Changes to a nanobody against a Desulfuribacillus rubrerythrin domain protein

The target is a rubrerythrin diiron-binding domain-containing protein from Desulfuribacillus, possibly just one domain of it.

Target sequence: MAGGVSQIELTKVAFDQAVESKEEMIKKTAKVIQIIDDIEVRKLLEEFIVQDEQHVKMLKDKMDKLHLV

Starting nanobody: QVQLVETGGGLVQPGGSLKLSCAASGSSINKLNMGWYRQAPGKQRELVATMLPSGFSFSEDSVKGRFTISRDNAKNTVYLQMNSLKPEDTAVYYCNAYVFRPTPSNYWGQGTQVTVSS

The predicted pose of the binder on its target:
């Protein structure tokens, strides 16, 4: 009998939401960089993108190792 | 000095598909923020899709699910696969490369015309 949401399903949902949130931030930041003139602000935002990309890679790698994909 | 040459435009019927290419020279595309933009008659140029140096990519909401940006680093070429084309996709499509360092610079191709009509 199917009941509640399994821990596997909850874990997958949490990972999917974390990845989606990071990817949306990357998208928004990439657009802002194109319109900001201040080079120091652009440099900081680029560093944030790189960090978020690293987080997405880590999340996806862990999902694969846990067989959640 | 980044030089960009778009190819692959043409006339296509609604519902059809087309794949644009943007051949780059002067820098490796895996070091550039690559993008596709389009400009329809009487409208402002708008972003369609982006490919970051890491390979992370996204398409804008107006074409999400229909257009996909991709790249082939060995050929130093970026692509735009356009599916389920609509008359409102008619525009000149431009390839863009954004170089952040050492000084922010934008490079544009000459554009390629895509016309979606019966």
């Amino acid at each position: 009998m199917a009941g509640g949401v399994s821990q596997i399903e909850l874990t997958k949902v949490a990972f999917d939401q974390a990845v989606e949130s990071k990817e949306e931030m990357i998208k928004k930041t990439a657009k802002v960089i194109q319109i900001i003139d201040d080079i120091e602000v652009r440099k900081l935002l680029e560093e944030f993108i790189v960090q978020d990309e690293q987080h997405v890679k880590m999340l996806k790698d862990k999902m694969d190792k846990l067989h959640l994909v | 000095q980044v030089q960009l040459v778009e190819t692959g435009g043409g006339l296509v019927q609604p519902g059809g598909s087309l794949k644009l290419s943007c051949a780059a020279s002067g820098s490796s595309i895996n070091k550039l923020n690559m993008g596709w933009y389009r400009q329809a008659p009487g409208k402002q140029r708008e972003l369609v899709a982006t490919m970051l140096p890491s390979g992370f990519s996204f398409s804008e909401d107006s074409v999400k699910g229909r257009f996909t940006i991709s790249r082939d680093n060995a050929k130093n070429t970026v692509y735009l696969q356009m599916n389920s084309l609509k008359p409102e996709d008619t525009a000149v499509y431009y390839c863009n490369a954004y170089v952040f360092r050492p000084t922010p610079s934008n490079y544009w191709g000459q554009g390629t015309q895509v016309t979606v009509s019966s």

The site lay on the target's helices, where hydrophobic I26, A30, I33 and I39 sat among charged residues such as K27, K31, R42 and E46. The nanobody met it with CDR2, CDR3 and some framework. All structures and outcomes here were predicted by a model and may not reflect real binding. Numbering runs sequentially along each chain, without an antibody scheme. Every change was made in the binder, on the best design so far, called the parent.

Trial 1. F56I+Y98I+P104R spanned CDR2 and CDR3. F56 had rested on target E23 and I26, and P104 on I39 and R42, while Y98 had covered I33 and Q34 and hydrogen-bonded to R42. Grafting these changes onto the parent greatly loosened its predicted grip. No reliable pose emerged. Losing two broad aromatic rings may have mattered, though no change was isolated.

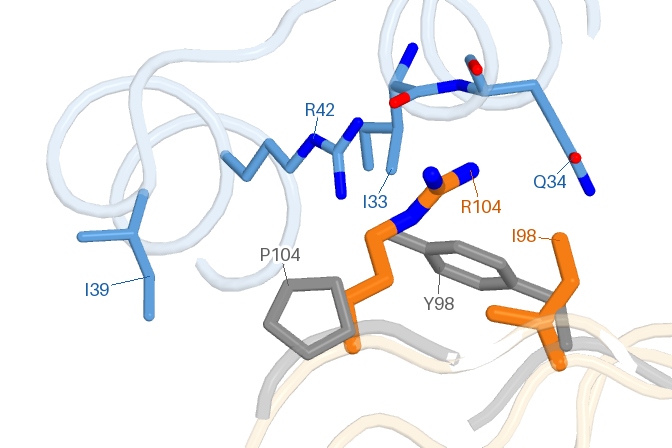
P104R and Y98I laid onto the parent's pose near target I33, Q34, I39 and R42, with old side chains gray, new ones orange and target residues blue. Throughout, dashed lines are the polar contacts of just the one model drawn; only those that persist from model to model count as bonds in the text.

Trial 2. F100W enlarged a CDR3 ring that had lain against target R42, K43 and E46. The model suggested that recognition was essentially unaffected, and the parent stayed. The tryptophan reached target I33, E46 and I49, while binder L47 lost K31 and Y98 lost I33. The new packing probably just offset the old.

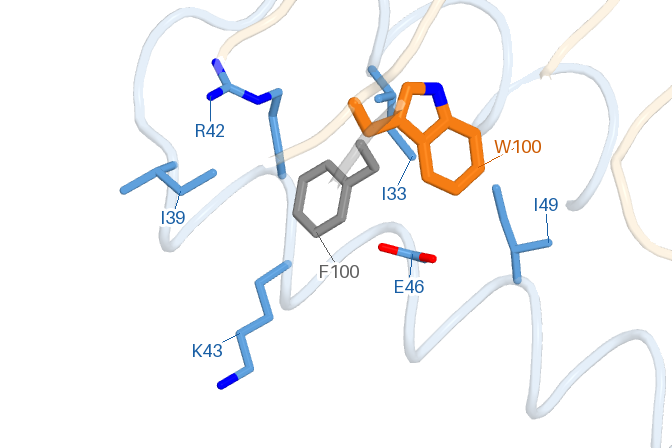
F100W with target I33, R42, K43, E46 and I49.

Trial 3. S54N+F100S+P104F altered the CDR2 serine that had hydrogen-bonded to target E53, and the CDR3 pair that had covered I39, R42, K43 and E46. The model's verdict was severely impaired binding. It could not place the binder with confidence. A small, polar serine could hardly replace the ring at 100, but the other changes may share the blame.

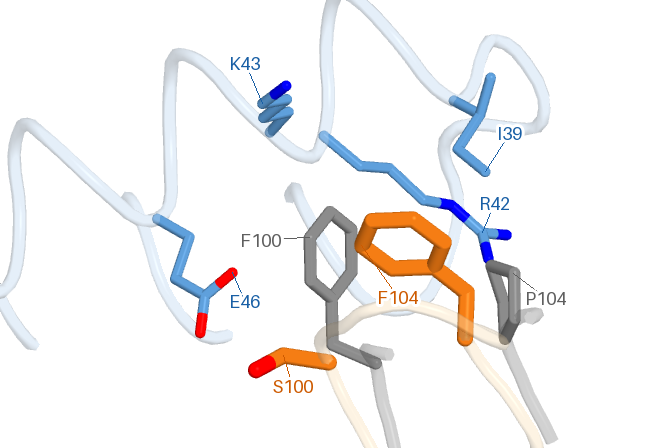
F100S and P104F laid onto the parent's pose near target I39, R42, K43 and E46.

Trial 4. N96G+F100I+P104R lay within CDR3, where N96 had grazed target Q34, F100 had met R42, K43 and E46, and P104 had met I39 and R42. The combination left predicted affinity about level and was not kept. G96 made no lasting contact. I100 packed against R42 and E46, its backbone bonding to R42. R104 formed a salt bridge with target D37, touched I35 and bonded to the Q34 backbone. In this setting, an aliphatic side chain apparently sufficed at 100.

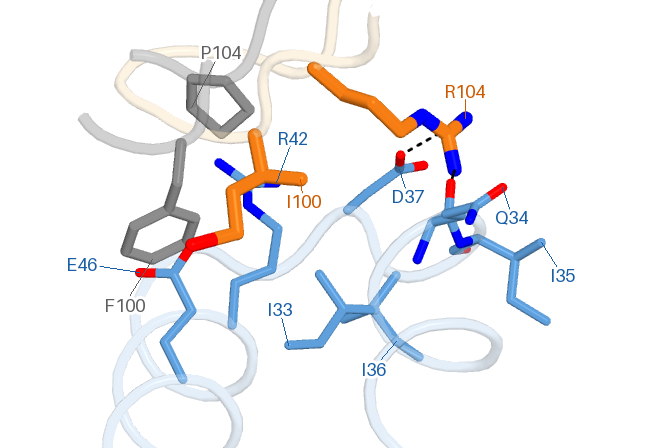
F100I and P104R with target Q34, I35, D37, R42 and E46.

Trial 5. S54H+S59A+Y98F replaced S54, the partner of target E53, and S59, which had brushed K27, and took the hydroxyl from Y98, which had bonded to R42. Given these changes, the binder was expected to bind far worse. Its position became uncertain. Disrupting hydrogen bonds in both loops was a plausible cause.

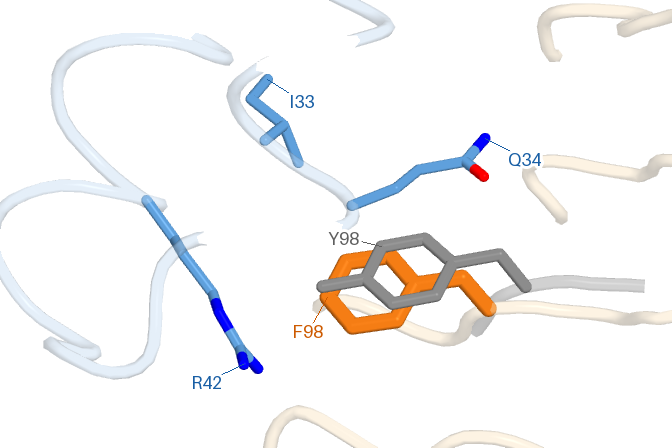
Y98F with target I33, Q34 and R42.

Trial 6. F58Y+Y98L+F100Y changed the rings that had lain on target K27 and A30, on I33 and Q34, and on R42, K43 and E46, respectively. The effect was a steep fall in predicted affinity. No dependable complex was found. Leucine lacked the ring and hydroxyl of Y98, and the added hydroxyls at 58 and 100 may also have fitted poorly.

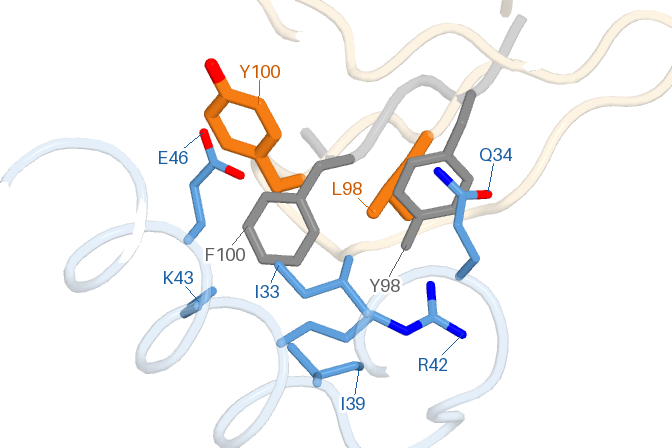
F100Y and Y98L with target I33, Q34, R42, K43 and E46.

Trial 7. N33V+F100W+P102S joined a CDR1 change to two in CDR3. Binder N33 had made no steady contact, F100 had lain on target R42, K43 and E46, and P102 had grazed I39. Grafting them in improved the predicted grip, and this became the parent. V33 still lacked a steady partner, S102 still grazed I39, and W100 packed against E46 and I49. Binder R101 moved its salt bridge from E46 to E47 and gained a backbone bond to E46, while E60 added packing on target K31. Since F100W alone had been neutral, the gain probably needed at least one companion change, perhaps through a reshaped CDR3.

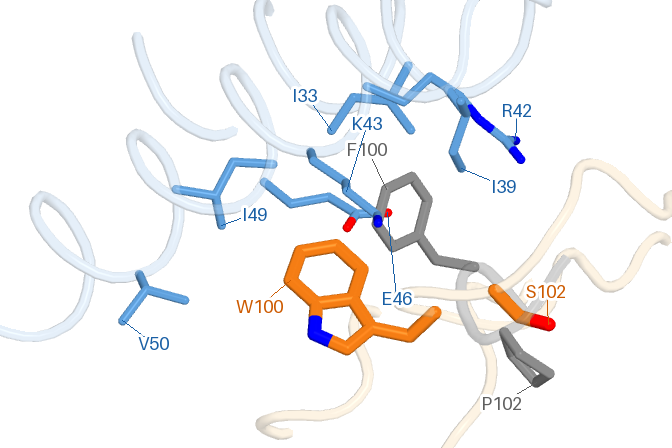
F100W and P102S with target I39, R42, K43, E46 and I49.

Trial 8. F58I+S59E+R101N replaced F58, which had covered target K27 and A30, S59, whose backbone had bonded to K27, and R101, the partner of E46 and E47. The model suggested that recognition was badly hindered. It settled on no trustworthy pose. The lost ring and the lost charge pair were both plausible causes.

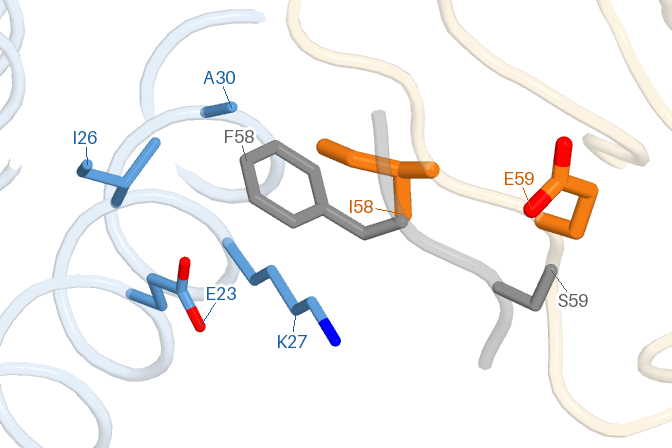
F58I and S59E with target E23, I26, K27 and A30.

Trial 9. T50N+F58E+S102D altered T50 in CDR2, which had hydrogen-bonded to target Q34, along with F58 over K27 and A30, and S102 at the edge of I39. The model returned greatly impaired binding. The pose was unresolved. Although glutamate might pair with K27, it would probably be a poor cover for nonpolar A30; its share of the loss was unknown.

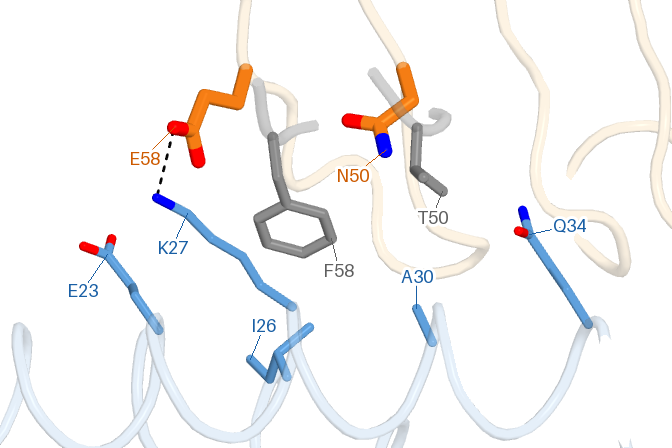
F58E and T50N with target K27, A30 and Q34.

Trial 10. N30S shortened a CDR1 residue that had no steady hold on the target. The change spared predicted affinity without improving it, and the parent stayed. Serine found no partner either, consistent with a position outside the interface.

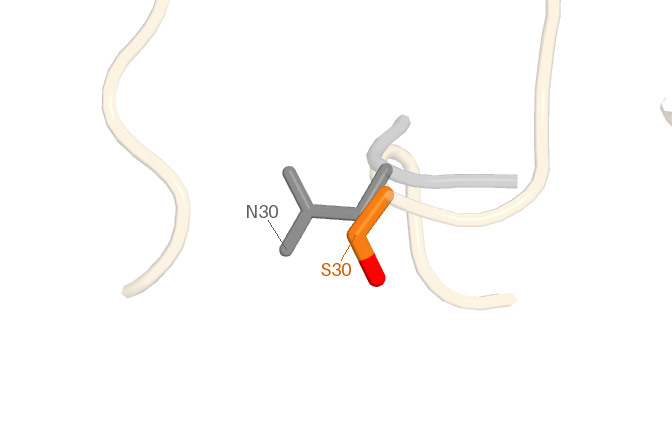
N30S, with no target residue close enough to draw.

Trial 11. I29V+K31R+P104N changed two CDR1 residues with no steady contacts and the proline that had rested on target R42. With these changes the binder was expected to bind better, and it became the parent. V29 and R31 stayed off the target, and N104 only brushed R42. However, binder L52 now packed against A30 and N106 bonded to R42. The benefit seemed indirect and could not be assigned to one change.

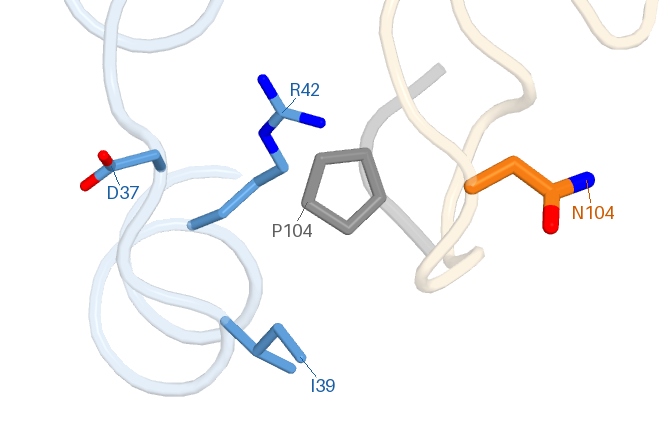
P104N with target D37, I39 and R42.

Trial 12. L32Y+S57T+T103P touched every CDR. L32 and S57 had no regular target partners, and T103 had packed against target I39. Together the changes sharply lowered predicted affinity. Y32 and T57 made no steady contact, and P103 lay against D37 and R42. Binder Y98 gained contacts with Q34 and the A30 backbone, and E60 paired with K27, but V33 and T50 lost Q34 and L52 lost A30. The binder appeared to have shifted to a poorer seat.

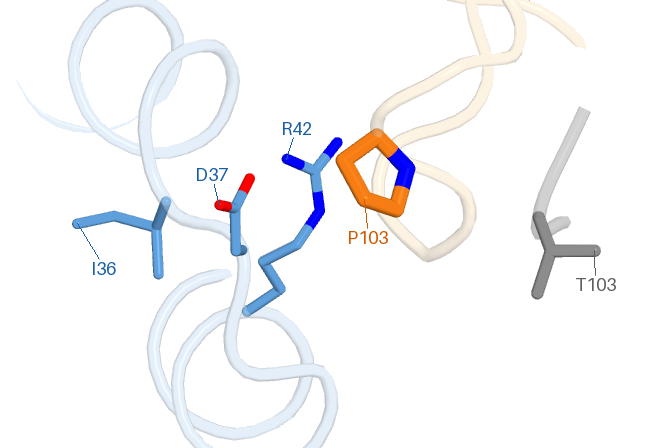
T103P near target I36, D37 and R42, with the parent laid onto the new pose.

Trial 13. T50Y+R101M+N104D replaced T50, bonded to target Q34, R101, whose backbone had bonded to E46, and N104, which had skimmed R42. Adding them to the parent loosened its predicted grip drastically. No credible pose remained. Tyrosine may have crowded Q34, and a more negative CDR3 may have suited the acidic E46 and E47 poorly.

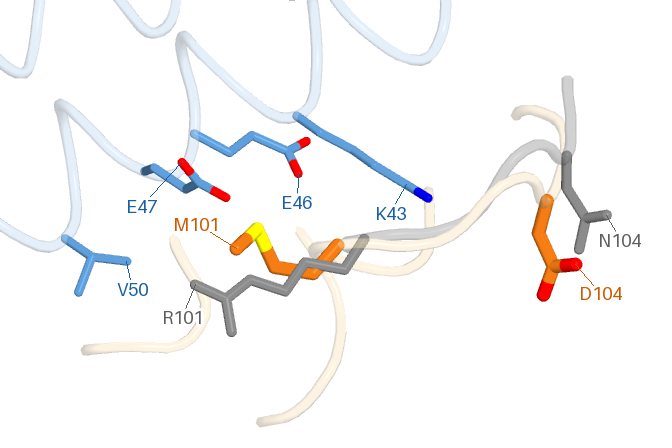
R101M and N104D with target K43, E46, E47 and V50.

Trial 14. T103P was tried alone, replacing the threonine against target I39. The model suggested that it hindered recognition. Proline still packed against I39, but binder N106 lost its bond to R42. Proline's constrained backbone may have distorted the loop.

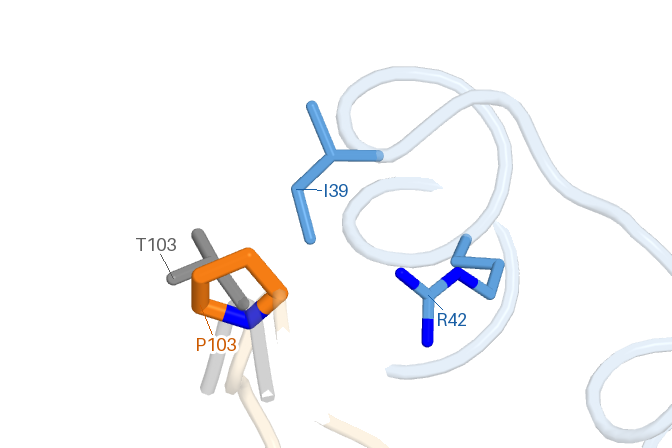
T103P with target I39 and R42.

Trial 15. L32Y, alone, enlarged a CDR1 residue with no steady target contact. The model indicated heavily impaired binding. The tyrosine gained no partner. Binder V33 and T50 again lost Q34, and L52 lost A30, despite new contacts from Y98 to Q34, W100 to I33 and R101 to E46. The larger ring probably disturbed the packing that supported the loops.

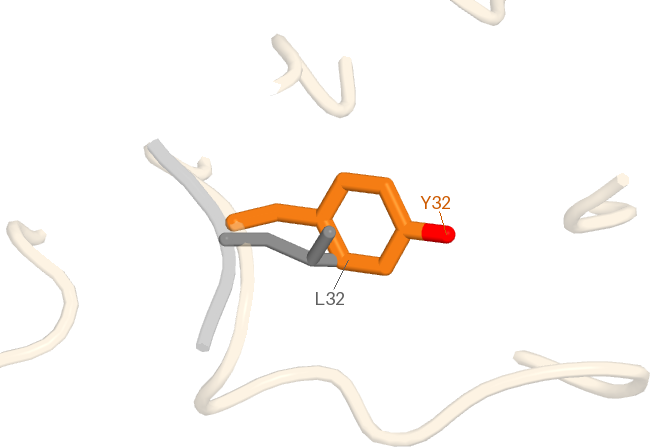
L32Y, with no target residue close enough to draw.

Trial 16. S57T added a methyl group between binder F56 and F58, where serine had not engaged the target. The change compromised predicted affinity. Threonine also stayed clear of the target, yet the same contacts with Q34 and A30 disappeared as with L32Y. Its branched side chain may have shifted CDR2.

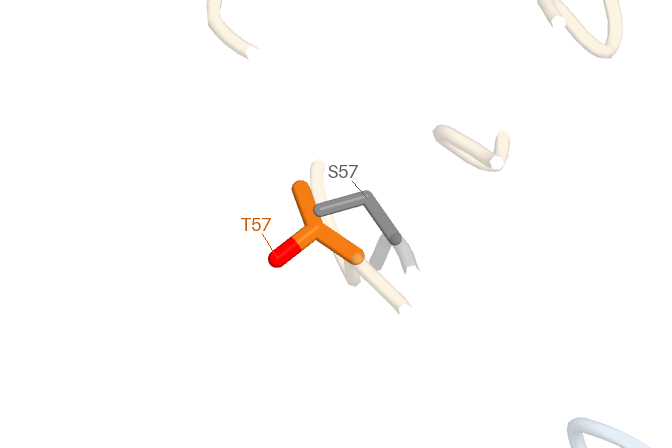
S57T, with no target residue close enough to draw.

Trial 17. N106G removed the CDR3 side chain that had hydrogen-bonded to target R42. Given this change, the binder was expected to bind better, and it became the parent. Glycine made no lasting contact, but the backbones of binder S102 and N104 now bonded to R42, and V33 packed against target I33. Glycine probably let the loop settle around the arginine.

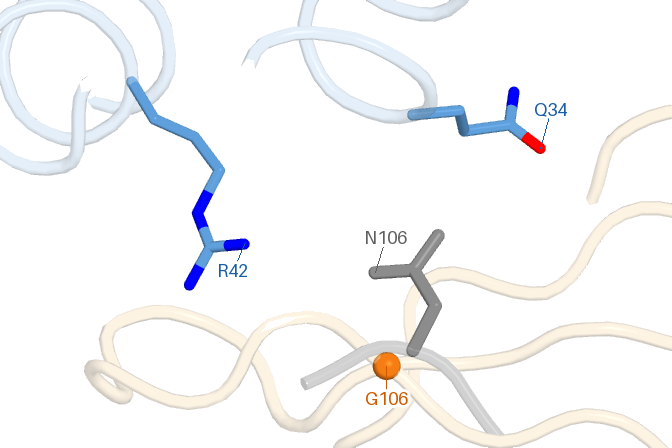
N106G with target Q34 and R42.

Trial 18. Y98D replaced the tyrosine that by then packed against target I33 and R42 and hydrogen-bonded to E46. The result was a large drop in predicted affinity. Aspartate formed a salt bridge with R42, but binder V33 lost target I33 and Q34, and T50 lost Q34. A charge pair apparently could not replace the ring's packing.

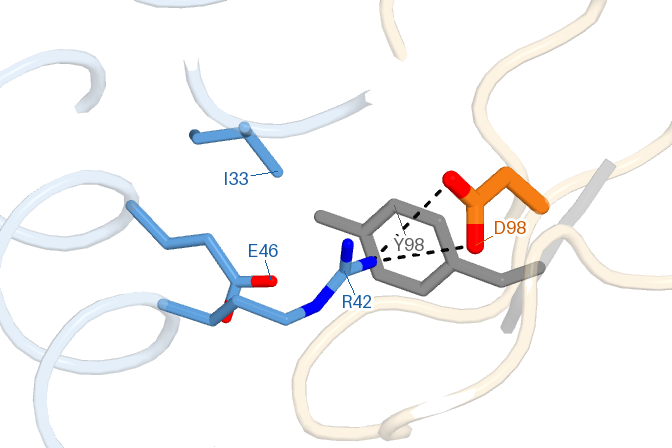
Y98D with target I33, R42 and E46.

The best design came from trial 17 and carried I29V+K31R+N33V+F100W+P102S+P104N+N106G. It was predicted to bind far better than the starting nanobody, with a confidently modelled interface.

Final sequence: QVQLVETGGGLVQPGGSLKLSCAASGSSVNRLVMGWYRQAPGKQRELVATMLPSGFSFSEDSVKGRFTISRDNAKNTVYLQMNSLKPEDTAVYYCNAYVWRSTNSGYWGQGTQVTVSS

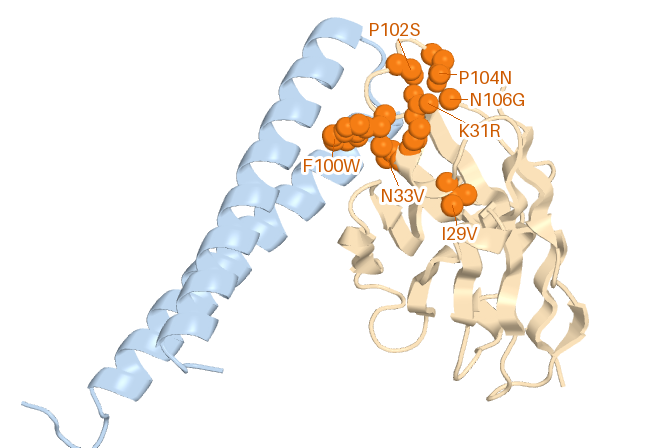
The whole final complex, with the target pale blue, the binder pale orange and side chains that differ from the start as orange spheres.

The predictions favored broad hydrophobic packing bordered by polar contacts. Binder F56 and F58 covered the stretch from target E23 to K31, and Y98 lay on I33 and R42 while bonding to E46. Every variant that altered these rings fared far worse, though only Y98D was isolated. Position 100 accepted phenylalanine, tryptophan or, with other changes, isoleucine. At the center, binder V33 and L52 supplied nonpolar packing on target I33 and A30, while T50 and Y37 bonded to Q34. Around it, binder S54 bonded to E53, E60 paired with target K31, and R101 paired with E47.

Around target R42, the predictions favored backbone hydrogen bonds from a proline-free CDR3, with glycine at 106 and threonine at 103 against I39. They argued against aspartate at 98, proline at 103, tyrosine at 32 and threonine at 57, even though the last two positions made no steady contact with the target. Above all, they favored leaving the binder's seat on A30 and Q34 undisturbed.